The target was a four-helix bundle protein from Ignavibacteriota. Its binding site combined the N-terminal segment, a short loop and the neighboring helices, with hydrophobic side chains lying among lysines and arginines.

Target sequence: MPLIKSFEELDIWKRGRLLCTTVYRASRRDLFVRDFALRDQLRRAVLSVPLNIAEGFGRRSKREFRRFLLIAHGSLAEVQTCLYIALDLQHFEQEEFKMLYDESEELSRMISGLVSRLEA

Starting 70-residue minibinder: DFFDEIVEGLPEDLRKELYKLKKKIEEAVENGGKKEIRKRFNELAEYVRKHKISSDFEDFIKLQLELALQ

All structures were computed, and every binding outcome was inferred from them rather than measured. Each variant was made from, and compared with, the best design up to that point, termed the parent sequence.

## Variant 1: Glu26Ser, Leu67Ile

Binder Glu26, in helix 2, touched target Pro2, while Leu67, in helix 4, lay against target Ile4, Leu10, Phe57 and Leu114. With both mutated, predicted binding was essentially unchanged, and the parent sequence was retained. Ser26 still reached Pro2, but Ile67 kept only Leu10 and Phe57. New contacts elsewhere with the target's N-terminus may have offset the loss.

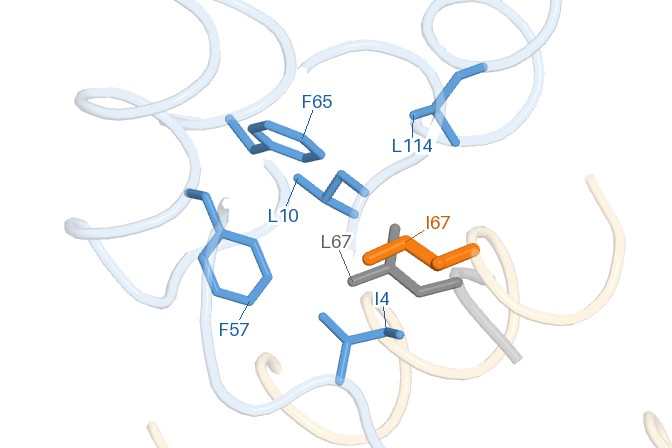
Leu67Ile, with the old side chain in gray, the new one in orange, and target residues including Ile4, Leu10 and Phe57 in blue. These views use one predicted model apiece and draw its polar contacts as dashes; some don't hold up in repeat predictions, and the text doesn't count them.

## Variant 2: Glu5Trp, Asp59Trp

Binder Glu5 formed a salt bridge with target Arg60, and Asp59 hydrogen-bonded to target Ser61 and the Lys62 backbone. The double mutant was a poorer predicted binder and could not be placed reliably. Lost polar interactions or added bulk at either position could account for this.

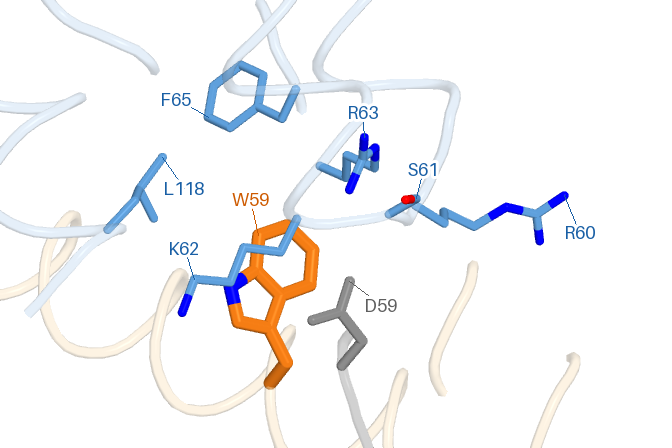
Asp59Trp beside target Arg60, Ser61 and Lys62.

## Variant 3: Leu67Met

Binder Leu67 occupied the hydrophobic patch around target Leu10 and Phe57. Methionine there was predicted to be deleterious, and its contacts were uncertain. Given the apparent tolerance of isoleucine, this patch may suit a branched side chain better than a flexible, linear one.

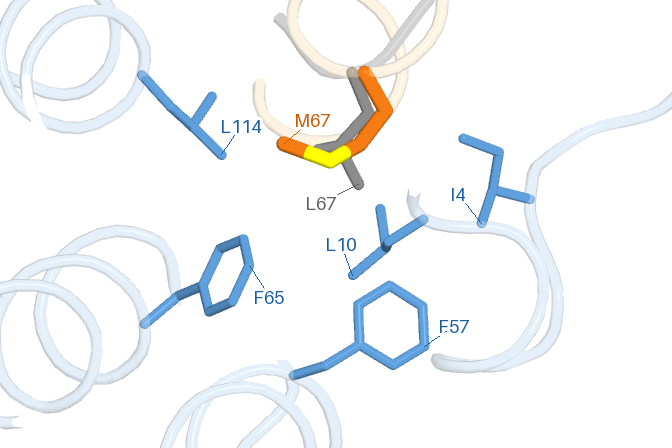
Leu67Met among target Ile4, Leu10, Phe57 and Leu114.

## Variant 4: Glu66Phe

Glu66, in binder helix 4, made a salt bridge with target Arg117 and touched Leu118. Predicted binding was greatly improved by phenylalanine, and this variant became the parent sequence. Phe66 packed against target Lys62, Leu114, Arg117 and Leu118, probably burying nonpolar surface on the leucines and the aliphatic stems of the basic residues. Elsewhere, binder Phe60 and Gln70 gained hydrogen bonds to target Arg60 and Arg117, respectively, while the binder's Glu5 salt bridge and Asp59 hydrogen bonds disappeared.

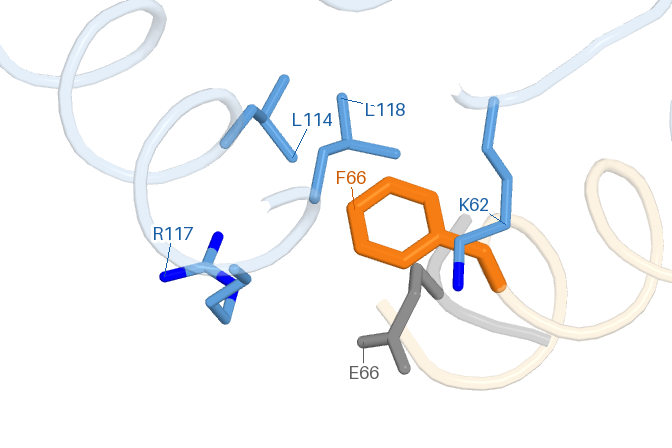
Glu66Phe with target Lys62, Leu114, Arg117 and Leu118.

## Variant 5: Val29Leu, Leu67Asn

Binder Val29, in helix 2, had no consistent target contact, whereas Leu67 now rested on target Ile4 and Phe57. The calculation strongly disfavored the pair of mutations and gave no dependable complex. A polar amide in the hydrophobic patch was the likelier cause, although it was not tested alone.

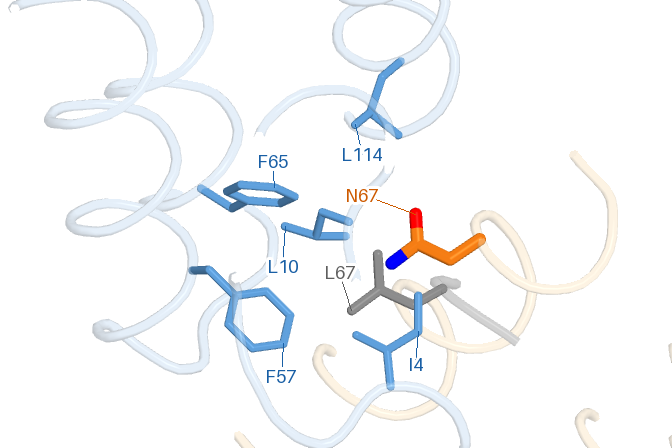
Leu67Asn near target Ile4, Leu10 and Phe57.

## Variant 6: Phe66Lys

The ring of binder Phe66 lay among target Lys62, Leu114, Arg117 and Leu118. Lysine made a much poorer predicted binder, with no well-defined binding mode. It presumably sacrificed ring packing while bringing positive charge into a basic neighborhood.

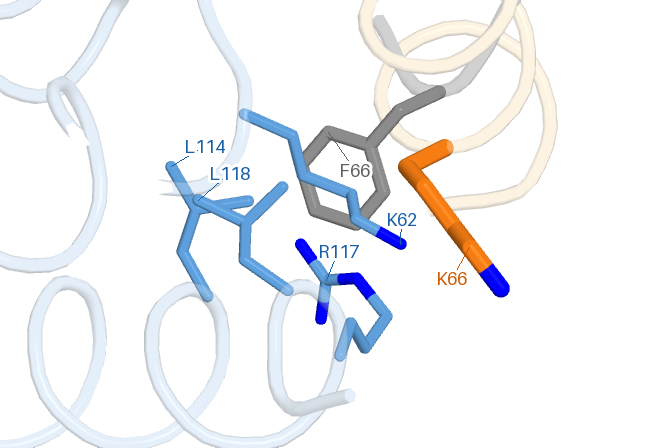
Phe66Lys with target Lys62, Leu114, Arg117 and Leu118.

## Variant 7: Leu63Asp

Leu63, in binder helix 4, contacted target Arg60, Ser61, Lys62 and Phe65. With aspartate, predicted binding was sharply reduced, and the interface was unresolved. Despite the nearby positive charges, burying a short carboxylate against Phe65 was probably costly.

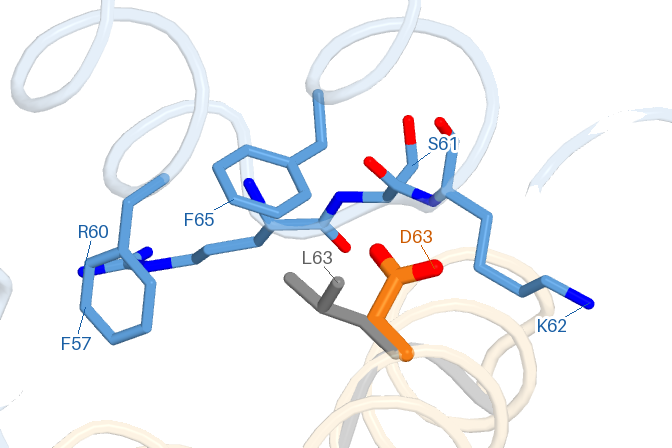
Leu63Asp, laid onto the earlier design's pose, with target Arg60, Ser61, Lys62 and Phe65.

## Variant 8: Phe2Leu, Glu26Asp, Asp59Asn

Binder Phe2, in helix 1, leaned on target Arg60, and Asp59 on target Ser61; Glu26 no longer had a regular partner. Together the mutations were predicted to be deleterious. Asn59 kept the Ser61 contact and Asp26 reached target Leu3, but Leu2 only grazed Arg60. Losing the ring against arginine was a plausible, though unisolated, cause.

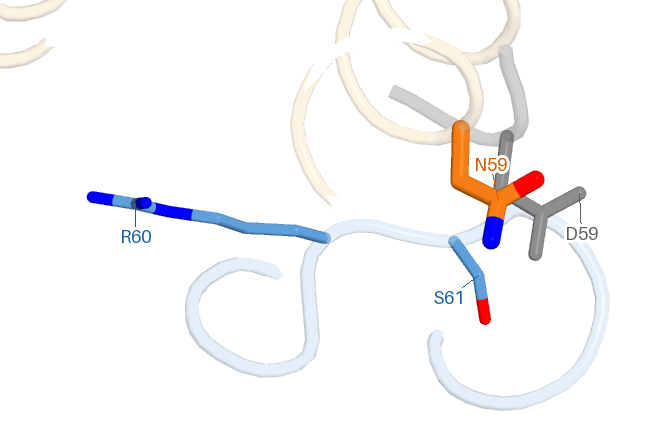
Asp59Asn next to target Arg60 and Ser61.

## Variant 9: Phe66Met

Binder Phe66 covered target Leu114 and Leu118 and the adjacent basic side chains. Methionine was strongly disfavored by the calculation, and no contacts could be assigned with confidence. Hydrophobicity alone thus seemed insufficient, suggesting a need for the broad, rigid ring.

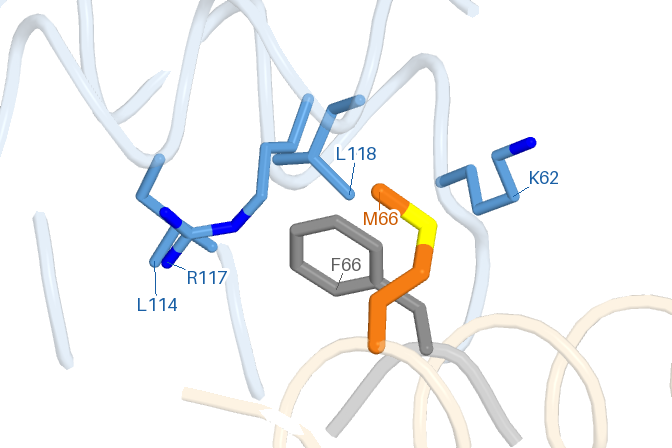
Phe66Met with target Lys62, Leu114, Arg117 and Leu118.

## Variant 10: Phe2Glu, Asp4Val

In binder helix 1, Phe2 touched target Arg60, and Asp4 made no persistent contact. This variant was a far poorer predicted binder, of uncertain orientation. Glutamate can pair with arginine but apparently did not replace aromatic packing; valine, a weak helix former, may also have contributed.

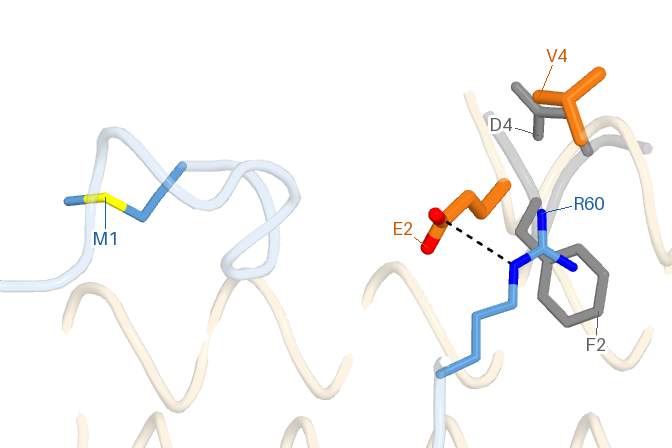
Phe2Glu and Asp4Val with target Met1 and Arg60.

## Variant 11: Lys22Arg, Phe60Trp, Phe66Arg

Binder Lys22 lacked a stable contact, Phe60 met target Arg60 through packing and a backbone hydrogen bond, and Phe66 sat against target Lys62, Leu114, Arg117 and Leu118. Predicted binding was greatly reduced, leaving no trustworthy interface. As with lysine, positive charge at position 66 was suspect, but the effects were not separated.

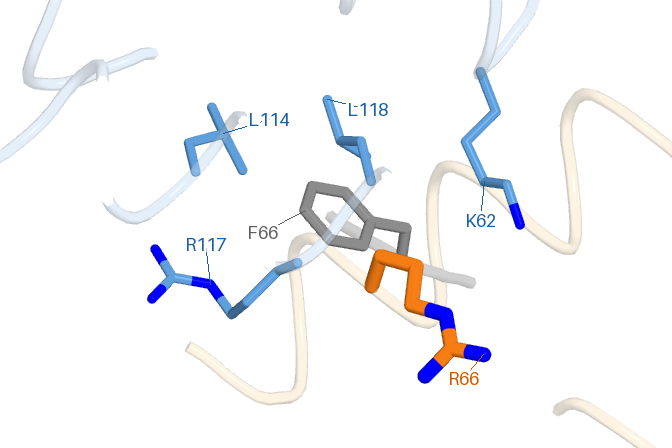
Phe66Arg with target Lys62, Leu114, Arg117 and Leu118.

## Variant 12: Lys62Phe, Leu63Asp, Gln64Asn

Binder Lys62 brushed the target's own Lys62, Leu63 contacted target residues 60–62 and Phe65, and Gln64 hydrogen-bonded to the target Ile4 backbone. The combination was predicted to be highly deleterious, and its geometry remained unclear. Leu63Asp had a similar outcome alone and could have sufficed.

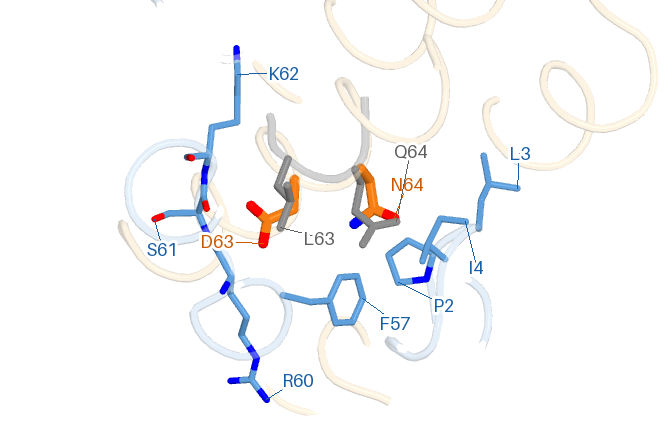
Leu63Asp and Gln64Asn, laid onto the earlier design's pose, with target Ile4, Phe57, Arg60 and Lys62.

## Variant 13: Phe60Trp, Lys62Glu

Binder Phe60 lay along target Arg60, their backbones hydrogen-bonded, while binder Lys62 made marginal contact with target Lys62. The result was a better predicted binder, and both mutations entered the parent sequence. The same contacts persisted and so did not explain the gain. The larger ring may have covered Arg60 better, or glutamate may have suited the basic surface.

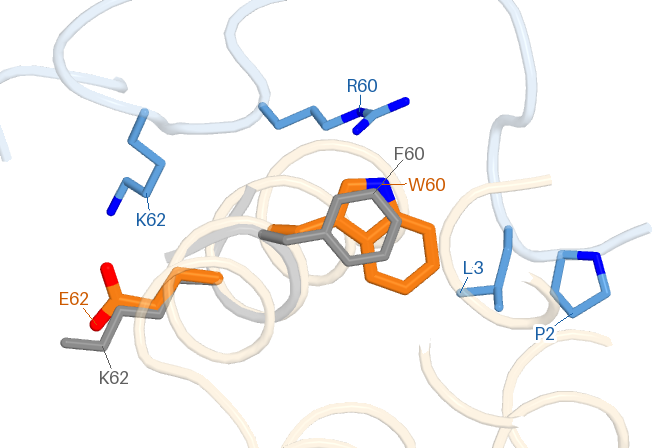
Phe60Trp and Lys62Glu facing target Arg60 and Lys62.

## Variant 14: Phe2His

Binder Phe2 still rested on target Arg60. Histidine was disfavored by the calculation, although it kept that contact and added a hydrogen bond to the arginine. Its smaller, more polar ring may have packed less effectively or cost more to desolvate.

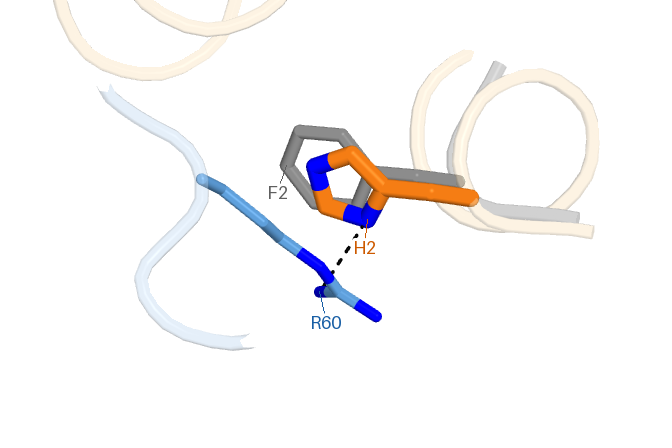
Phe2His beside target Arg60.

## Variant 15: Phe2Tyr, Gln64Ile, Leu65Lys

Binder Phe2 contacted target Arg60, Gln64 touched target Leu3 and Ile4 and hydrogen-bonded to the latter's backbone, and Leu65 had no lasting partner. The mutations were jointly predicted to be beneficial and were carried forward. Tyr2 stayed on Arg60, Ile64 packed against target Phe57, and Lys65 remained unengaged. Hydrophobic packing at position 64 may have outweighed the lost hydrogen bond, but no single mutation could be credited.

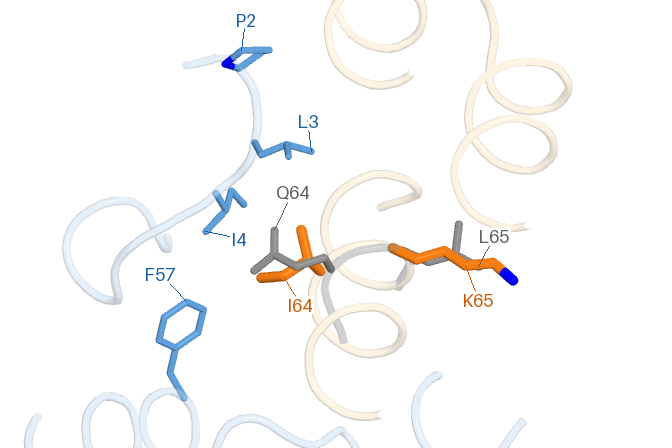
Gln64Ile and Leu65Lys with target Leu3, Ile4 and Phe57.

## Variant 16: Leu63Ser

Binder Leu63 was seated against target Arg60, Ser61, Lys62 and Phe65. Serine greatly reduced predicted binding, and no reliable arrangement emerged. Since serine is uncharged, lost hydrophobic bulk was the simplest explanation shared with aspartate.

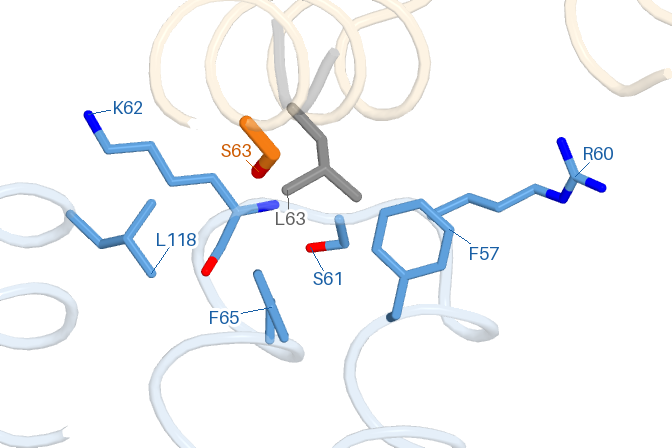
Leu63Ser among target Arg60, Ser61, Lys62 and Phe65.

## Final design and preferences of the target

Variant 15 was the best overall and a far better predicted binder than the starting design, with a confidently modelled interface. It carried Phe2Tyr, Phe60Trp, Lys62Glu, Gln64Ile, Leu65Lys and Glu66Phe.

Final sequence: DYFDEIVEGLPEDLRKELYKLKKKIEEAVENGGKKEIRKRFNELAEYVRKHKISSDFEDWIELIKFLALQ

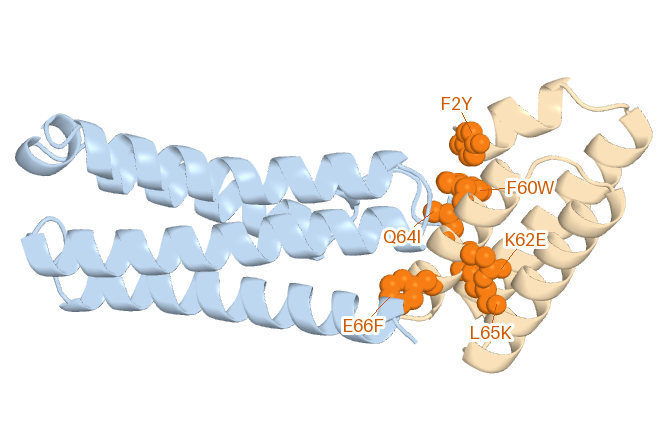
The final complex, with the target in pale blue, the binder in pale orange, and side chains that differ from the start as orange spheres.

The predictions favored a hydrophobic face on binder helix 4. The clearest preferences were phenylalanine at position 66, against target Leu114, Leu118 and their basic neighbors; leucine at 63, against the target loop and Phe65; and a branched aliphatic residue at 67, against target Leu10 and Phe57. Large aromatic residues at binder positions 2 and 60, both on target Arg60, were also favored, as were isoleucine at 64 and glutamate at 62, although this evidence came mostly from combined mutations.

The calculations argued against positive charge or methionine at binder position 66, small polar residues at 63, methionine and probably asparagine at 67, and histidine and probably nonaromatic residues at 2. Although the site was rich in basic residues, the predictions generally favored well-fitted nonpolar packing over an individual salt bridge or hydrogen bond.